# Side-chain replacements in a nanobody against a Hyphobacterium DUF1801 protein

The target is a DUF1801 domain-containing protein from Hyphobacterium sp.: MTKTPNTYFAQIEESLAPIALALRETVLRAAPELTEKLAWGFPCYVGKERIFSIIAQSGWVNLQLWYGAALADRFGRIEGTGKSLRHVKIRSLGEVDDGLAEIIKAAIVLDASDPRRVA

The starting binder is a nanobody (VHH): QVKLQESGGGLVQPGGSLRLSCASSVPIFSGYDVGWYRQAPGKQRELVAGIFYDGTPYYADSVKGRFTISRDDAKNTVFLQMNSLTTEDTAVYYCNAMSIRRGVFEEYWGQGTQVTVSS

Folding the sequences together gives this model.
């Protein structure tokens, strides 16, 4: 069995699949030049550095923000306590909205401006 | 070149504990995620636990609450404390170090250490 980002998304449970696919679409639409590949079995999106991962959980989908600590003061939906890694929990398709798209754009801008310097 | 050496495997009774170590030949904690995979007979290798380069831990659902990952930066060593072991934890455990950035993927594997849980 060949593991790819496509097989990861195809195996997500029915109730979460629309959320995960909408997240994937939003990330790739915002920055189609990002490399999408599996890292430790999860879809990872890479510019200069890792920017996002999409991880289905039990009952929600996490959008992982690898340098999200630098954005946390700007966006109340950003959660977590790591030194740089943060996440946004998405529990319904309606939460894949313009506010989330702004977080995604901000993370892409951060990657372009050297995210390791900010954290 | 990164070289990884596992130790601490062995035979243990159900309910028992083991502590695995993975020592690196070079400093790795400024640039690599370090994790533990396991492979039971007839099964695919699976990620069990890891420490991302920023120190954030990750655990697979099957081991949450029973396994604890940690690192000692001065010794370039990652530890996996495995408690409340069951026969389902029997496997070869492999240390993995991984780095993804700027389109470059690096990955290194140890040789593995056998853990056998049997009464």
């Amino acid at each position: 069995m060949t593991k790819t980002p496509n097989t990861y998304f195809a195996q997500i449970e029915e109730s979460l699949a629309p959320i995960a696919l909408a997240l994937r679409e939003t990330v790739l639409r915002a920055a189609p030049e990002l490399t999408e590949k599996l890292a430790w079995g999860f879809p990872c999106y890479v510019g200069k550095e890792r920017i996002f991962s999409i991880i289905a959980q039990s009952g929600w989908v996490n959008l992982q923000l690898w340098y999200g600590a630098a954005l946390a003061d700007r966006f109340g939906r950003i959660e977590g306590t790591g030194k740089s890694l943060r996440h946004v929990k998405i529990r319904s398709l309606g939460e894949v909205d313009d506010g989330l798209a702004e977080i995604i754009k901000a993370a892409i801008v951060l990657d372009a401006s050297d995210p390791r310097r900010v954290a | 070149q990164v070289k990884l050496q596992e130790s601490g495997g062995g035979l243990v009774q159900p309910g028992g504990s083991l502590r695995l170590s993975c020592a690196s030949s070079v400093p790795i904690f400024s640039g690599y995620d370090v994790g533990w995979y396991r492979q039971a007979p007839g099964k695919q290798r699976e990620l069990v636990a890891g420490i991302f380069y920023d120190g954030t831990p990750y655990y697979a659902d099957s081991v949450k609450g029973r396994f604890t990952i940690s690192r000692d930066d001065a010794k370039n060593t990652v530890f996996l404390q495995m408690n409340s072991l069951t026969t389902e934890d029997t496997a070869v455990y492999y240390c993995n170090a991984m780095s993804i950035r700027r389109g470059v993927f690096e990955e290194y594997w140890g040789q593995g250490t056998q853990v056998t849980v049997s009464s």

Residues are numbered sequentially along each chain, not by an antibody scheme. All structures and binding outcomes described here are computational estimates, and none has been measured.

The site consists of loops and neighboring strands. In the starting model, target Trp40 lies among binder Asp33 of CDR1, Phe52 of CDR2, Asn96 and Met98 of CDR3, and the framework residues Tyr37 and Leu47. CDR2 also meets target Phe42, Trp66, Tyr67 and the loop bearing Ser84 and Leu85, while CDR3 reaches target Lys37, Ala39 and the stretch from Val46 to Arg50. Each trial modifies the best design so far, initially the starting nanobody.

1. Ile51Asn/Phe105Tyr alters a CDR2 isoleucine that only grazes target Trp40 and a CDR3 phenylalanine that rests against target Lys37. Predicted affinity falls, and the starting design stays. Binder Asn51 remains marginal, and Tyr105 largely loses the lysine. Binder Gly103 gains a backbone hydrogen bond with target Lys48, but Arg102 no longer packs against that residue. Poorer CDR3 packing may be responsible, although the two replacements are not separated.

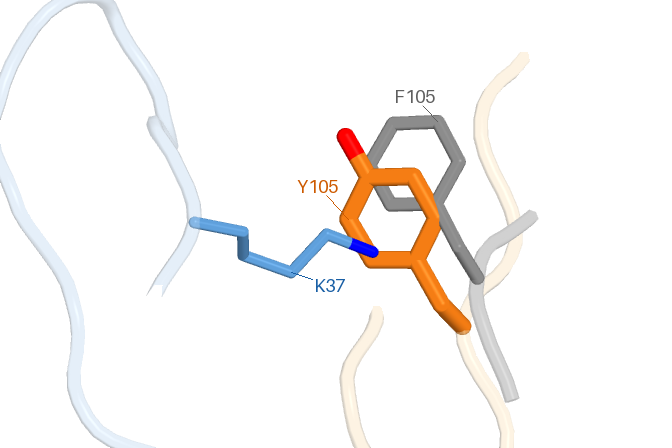
Phe105Tyr beside target Lys37, with the old side chain in gray, the new one in orange and the target in blue. These views use one predicted model apiece and draw its polar contacts as dashes; some don't hold up in repeat predictions, and the text doesn't count them.

2. Arg102Gly removes a CDR3 side chain that lies against target Lys48 and forms a salt bridge with target Glu49. Predicted affinity is essentially unchanged, and the replacement is not adopted. The glycine keeps a backbone-to-backbone hydrogen bond with Lys48, while binder Arg101 takes over the salt bridge. The side chain appears dispensable because its neighbor can supply the same charge.

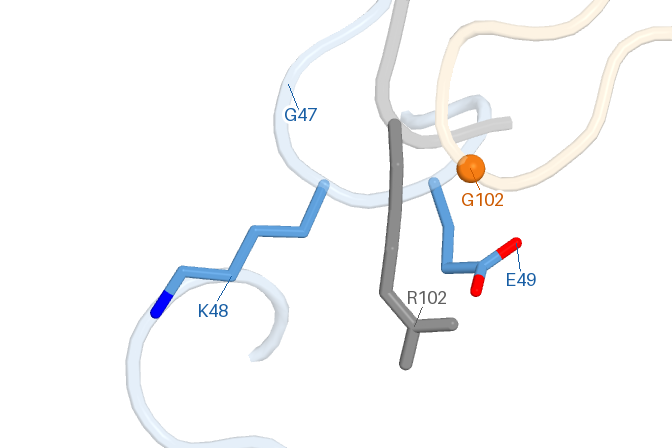
Arg102Gly with target Gly47, Lys48 and Glu49.

3. In Thr56Asp/Phe105Tyr, the original CDR2 threonine contacts target Leu85, and the phenylalanine contacts target Lys37. The pair is inferior by the score and is set aside. Binder Asp56 leaves Leu85 for target Gly82 and Lys83, hydrogen bonding to the backbone of Lys83 and Ser84, while binder Asp54 loses its own bond to Ser84. Binder Tyr53 gains contact with target Arg116, but Tyr105 again scarcely reaches Lys37. The new polar contacts apparently do not repay what is lost.

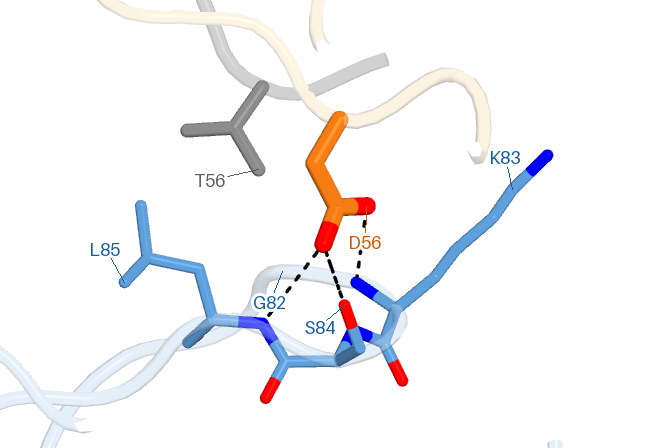
Thr56Asp with target Gly82, Lys83, Ser84 and Leu85.

4. Gly35Trp places the largest side chain at a CDR1 position that makes only glancing contact with target Trp40. The replacement is computed to be strongly unfavorable and is discarded. No reliable binding geometry emerges, so there are no new contacts to interpret. A plausible inference is that glycine, having no side chain, leaves room that the target's indole ring needs.

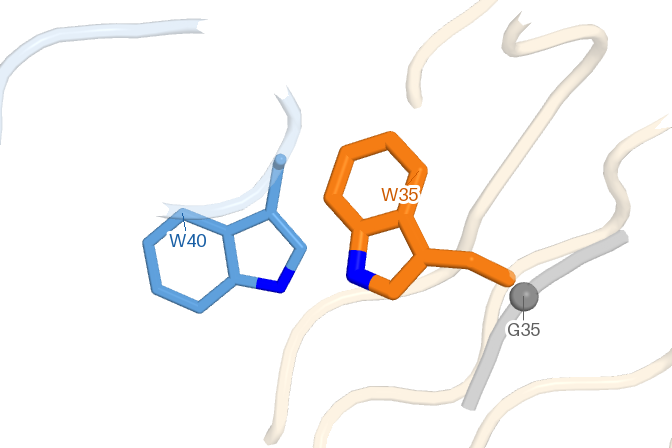
Gly35Trp beside target Trp40.

5. Gly35Phe/Asp54Ala changes the same glycine near target Trp40, together with a CDR2 aspartate that hydrogen bonds to the backbone of target Ser84 and Leu85. Predicted affinity falls steeply, and neither replacement is kept. The complex cannot be modelled with confidence. Alanine cannot make the aspartate's side-chain bonds, but bulk at binder position 35 could explain the result alone, so the importance of Asp54 remains uncertain.

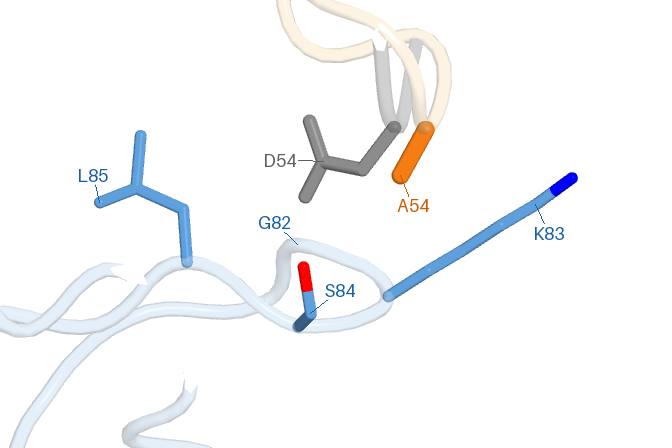
Asp54Ala, superimposed on the earlier design's pose, with target Gly82, Lys83, Ser84 and Leu85.

6. Asp33Trp replaces the CDR1 aspartate that flanks target Trp40 and forms a salt bridge with target Arg50. It is expected to reduce affinity greatly and is not retained. The nanobody has no dependable placement on the target. Tryptophan removes the charge that complements the arginine and probably crowds Trp40 as well, and either effect could matter.

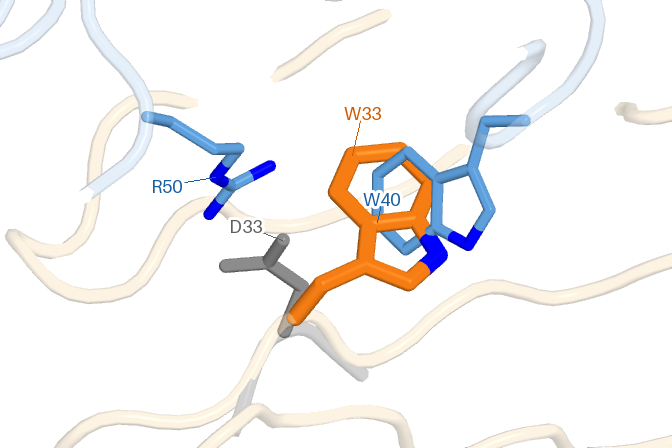
Asp33Trp, superimposed on the earlier design's pose, with target Trp40 and Arg50.

7. Gly50Asp/Ile51Val alters adjacent CDR2 residues, each of which brushes target Trp40. The variant is far inferior by the score and is dropped. Its binding mode is unresolved. Since isoleucine to valine is conservative, the likelier cause is the aspartate, whose charge would be costly to shield from water beside an indole ring. The trial does not isolate this effect.

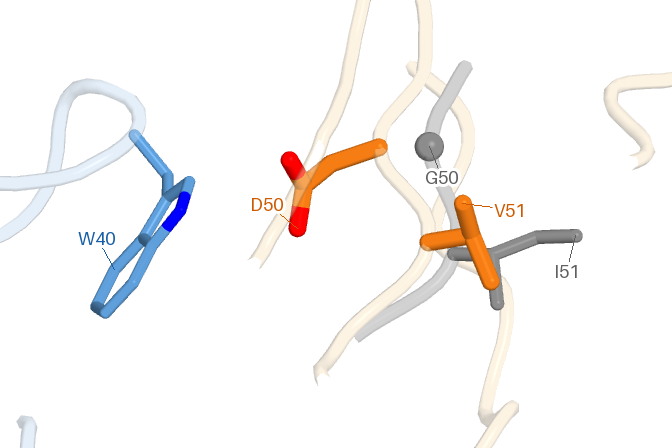
Gly50Asp/Ile51Val beside target Trp40.

8. Gly35Glu puts a flexible, acidic side chain on the CDR1 glycine bordering target Trp40. A large fall in predicted affinity follows, leaving the starting design in place. No credible complex is obtained. Glutamate and tryptophan differ widely in chemistry yet fare alike here, which suggests that the limitation is space.

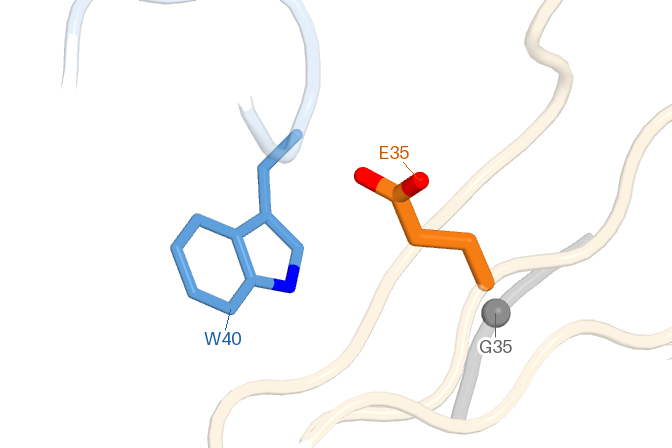
Gly35Glu beside target Trp40.

9. Asp33Asn/Tyr53His neutralizes the aspartate that meets target Trp40 and Arg50, and replaces a CDR2 tyrosine that hydrogen bonds to target Tyr67. The combination is computed to be highly unfavorable and is not carried forward. The model offers no trustworthy contacts. Asparagine nearly preserves the shape of aspartate, so loss of the salt bridge is an attractive explanation, but the smaller, more polar histidine may also contribute.

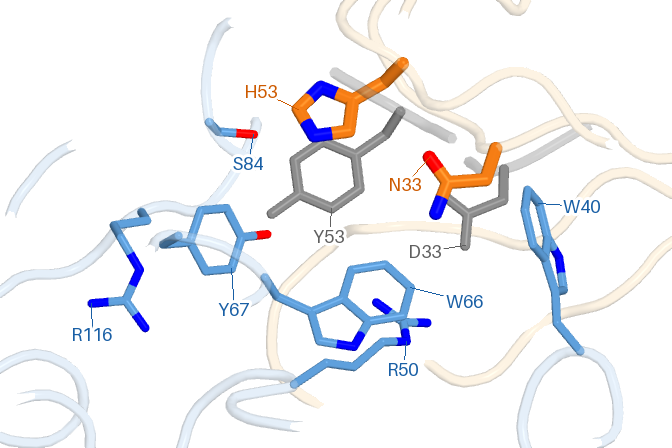
Asp33Asn/Tyr53His with target Trp40, Arg50, Trp66, Tyr67, Ser84 and Arg116.

10. Asp33Gly/Arg102Ser removes two charged side chains, the first contacting target Trp40 and Arg50, the second target Lys48 and Glu49. Predicted affinity falls sharply, and the pair is rejected. The binder's position becomes uncertain. Because binder Arg102 gives up its side chain without evident cost in trial 2, the loss of Asp33 is the more probable cause.

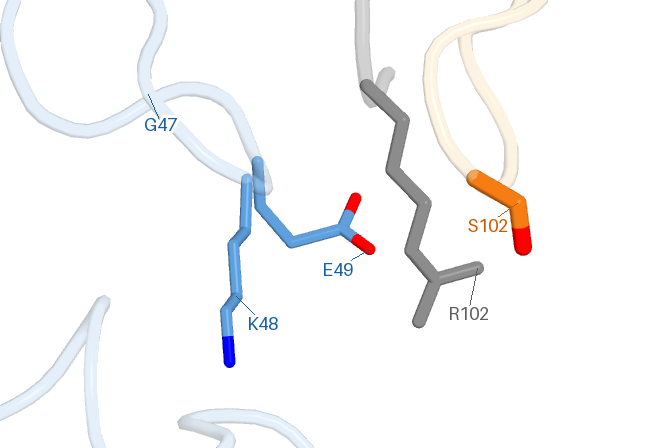
Arg102Ser, superimposed on the earlier design's pose, with target Gly47, Lys48 and Glu49.

11. Ile51Met/Tyr58His changes the isoleucine at the fringe of target Trp40 and a CDR2 tyrosine that packs against target Phe42. These replacements are expected to reduce affinity, so the starting design remains the best so far. Binder His58 loses Phe42 and, like Met51, only skims Trp40, while the hydrogen bond from binder Asn96 to Trp40 disappears. Histidine is probably a poorer partner for the nonpolar phenyl ring, although an effect of methionine cannot be excluded.

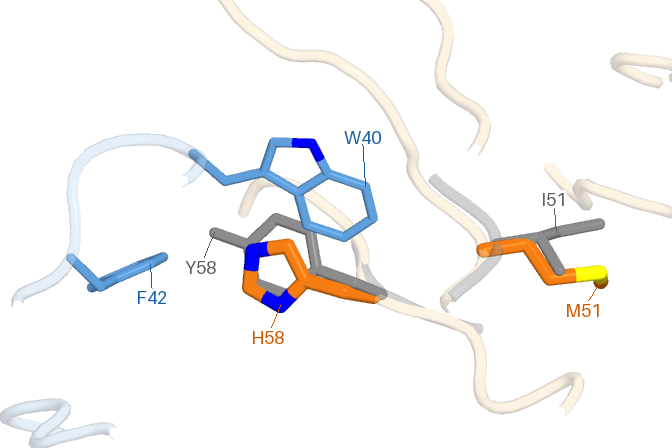
Ile51Met/Tyr58His with target Trp40 and Phe42.

12. Met98Leu/Gly103Arg acts within CDR3, where the methionine lies against target Ala39 and Trp40 and the glycine lightly contacts target Val46 and Gly47. Predicted affinity rises, and this variant becomes the best design so far. Binder Leu98 retains both of the methionine's partners. Binder Arg103 packs against Gly47 and hydrogen bonds to its backbone and to target Thr35. Nearby, binder Phe105 gains target Val46, while binder Arg102 loses its packing against target Lys48. The benefit may come from the arginine's reach, from the less flexible leucine, or from both.

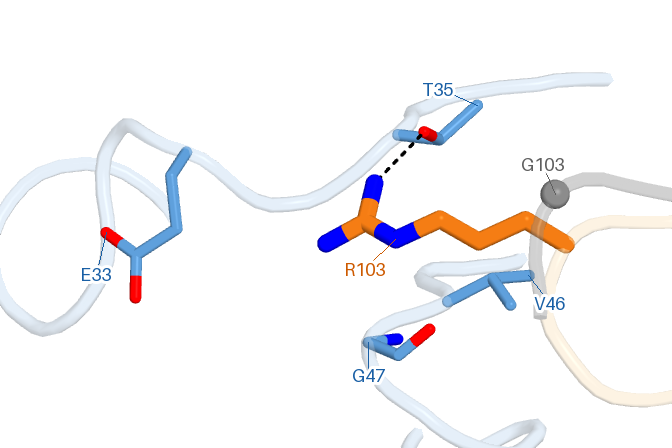
Gly103Arg with target Glu33, Thr35, Val46 and Gly47.

13. Asp33Tyr/Gly35Glu, made on this new background, replaces the aspartate contacting target Trp40 and Arg50 and the glycine next to Trp40. By the score it is markedly inferior, and the design from trial 12 stands. No well-defined complex is predicted. An acid at binder position 35 apparently cannot stand in for one at position 33, and both larger side chains may obstruct the target tryptophan.

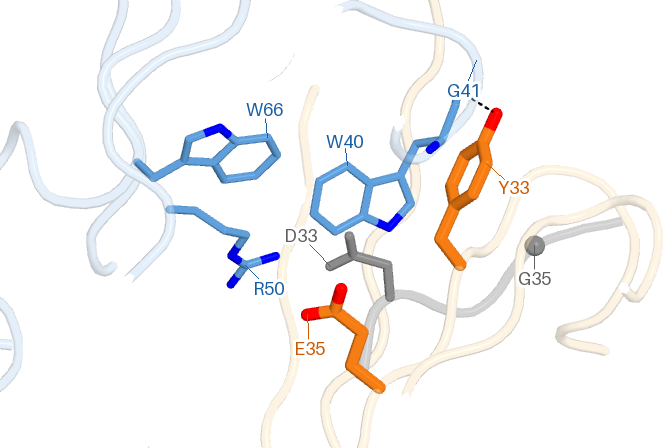
Asp33Tyr/Gly35Glu with target Trp40, Gly41, Arg50 and Trp66.

14. Tyr53Phe removes the hydroxyl from a CDR2 tyrosine that, in the best design so far, rests on target Trp66 and hydrogen bonds to target Tyr67 and Ser84. The replacement is computed to be favorable and is carried forward. The phenyl ring packs against target Arg50, Trp66 and Tyr67, suggesting that this largely aromatic patch rewards ring packing more than the former hydrogen bonds. Meanwhile, binder Arg103 loses its bond to target Thr35 and its packing against target Gly47, so those contacts seem inessential.

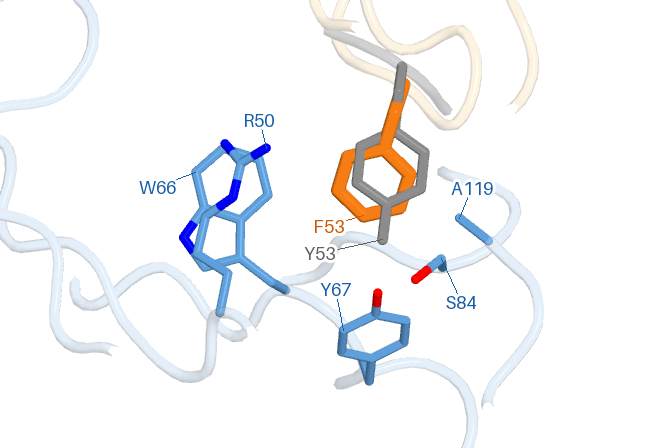
Tyr53Phe with target Arg50, Trp66, Tyr67, Ser84 and Ala119.

15. Gly31Arg/Gly50Ser adds side chains to a CDR1 glycine with no consistent target contact and to the CDR2 glycine that grazes target Trp40. The variant is superior by the score, and both replacements are kept. Binder Ser50 now packs against Trp40, whose hydrogen bond partner switches from binder Asn96 to Asp33. Binder Phe52 gains target Phe42, binder Phe53 gains target Ser84, and binder Arg102 is no longer near the like charge of target Arg116. A small, neutral serine may fill space that the charged aspartate of trial 7 cannot comfortably occupy. Binder Arg31 still makes no consistent contact, though an indirect contribution is possible.

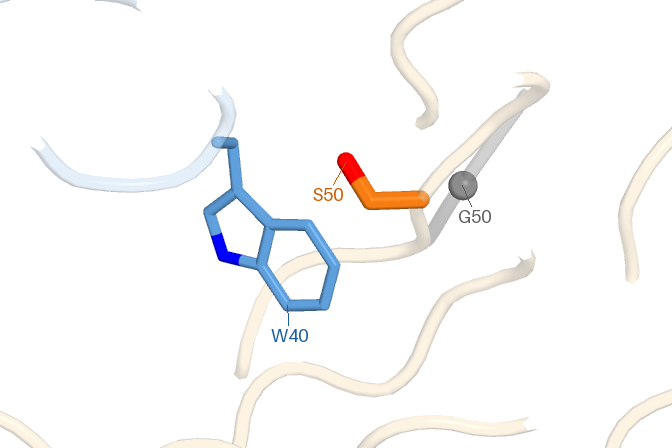
Gly50Ser beside target Trp40.

16. Phe53Trp/Thr56Ile enlarges both the ring seated among target Arg50, Trp66, Tyr67 and Ser84 and the threonine touching target Leu85. Predicted affinity falls substantially, and neither replacement is adopted. Binder Trp53 retains only Tyr67 and Ser84, and binder Phe52 loses target Phe42, whereas Ile56 keeps Leu85 and adds target Gly82. The indole is probably too large to sit where the phenyl ring does, although the isoleucine may share responsibility.

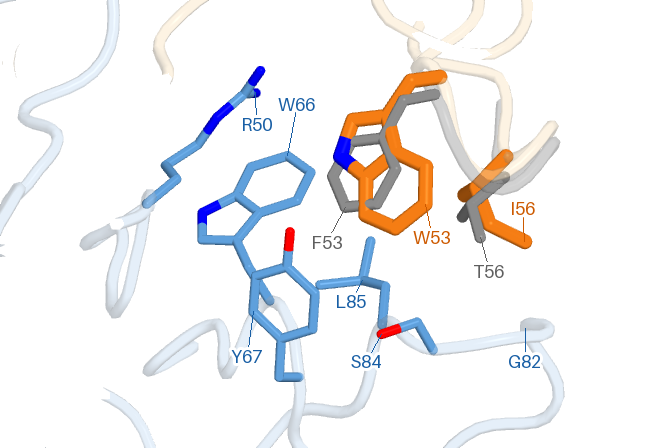
Phe53Trp/Thr56Ile with target Arg50, Trp66, Tyr67, Gly82, Ser84 and Leu85.

The best design overall comes from trial 15 and carries Gly31Arg/Gly50Ser/Tyr53Phe/Met98Leu/Gly103Arg. Its interface is modelled with confidence, and its predicted affinity is far above that of the starting nanobody.

Its sequence is: QVKLQESGGGLVQPGGSLRLSCASSVPIFSRYDVGWYRQAPGKQRELVASIFFDGTPYYADSVKGRFTISRDDAKNTVFLQMNSLTTEDTAVYYCNALSIRRRVFEEYWGQGTQVTVSS

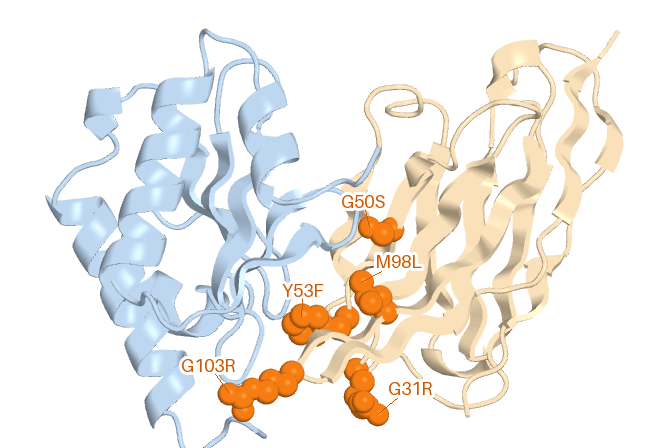
The whole final complex, with the target in pale blue, the binder in pale orange and the side chains that differ from the start as orange spheres.

The predictions favor, above all, a binder that closely surrounds target Trp40. Binder Tyr37, Leu47, Phe52, Asn96 and Leu98 line this pocket, with glycine preferred at position 35 and a small, neutral serine well accommodated at position 50. Binder Asp33 both contacts the tryptophan and pairs with target Arg50, and every variant lacking it is computed to be much poorer.

In CDR2, the favored binder presents phenylalanine at position 53 to target Arg50, Trp66 and Tyr67, and tyrosine at position 58 to target Phe42 and Ile55. Binder Asp54 and Thr56 hold the target loop from Lys83 to Leu85. In CDR3, nonpolar Ile100 and Phe105 supply packing, Arg101 pairs with target Glu49, and the backbone at position 102 bonds to target Lys48. Binder Leu98 and Arg103 are supported only as a pair, as are Arg31 and Ser50.

The predictions argue most clearly against adding bulk at binder position 35 or giving up Asp33. With less certainty, because these come only in combinations, they also disfavor aspartate at 50, replacement of Ile51, Asp54 or Thr56, histidine or tryptophan at 53, histidine at 58 and tyrosine at 105.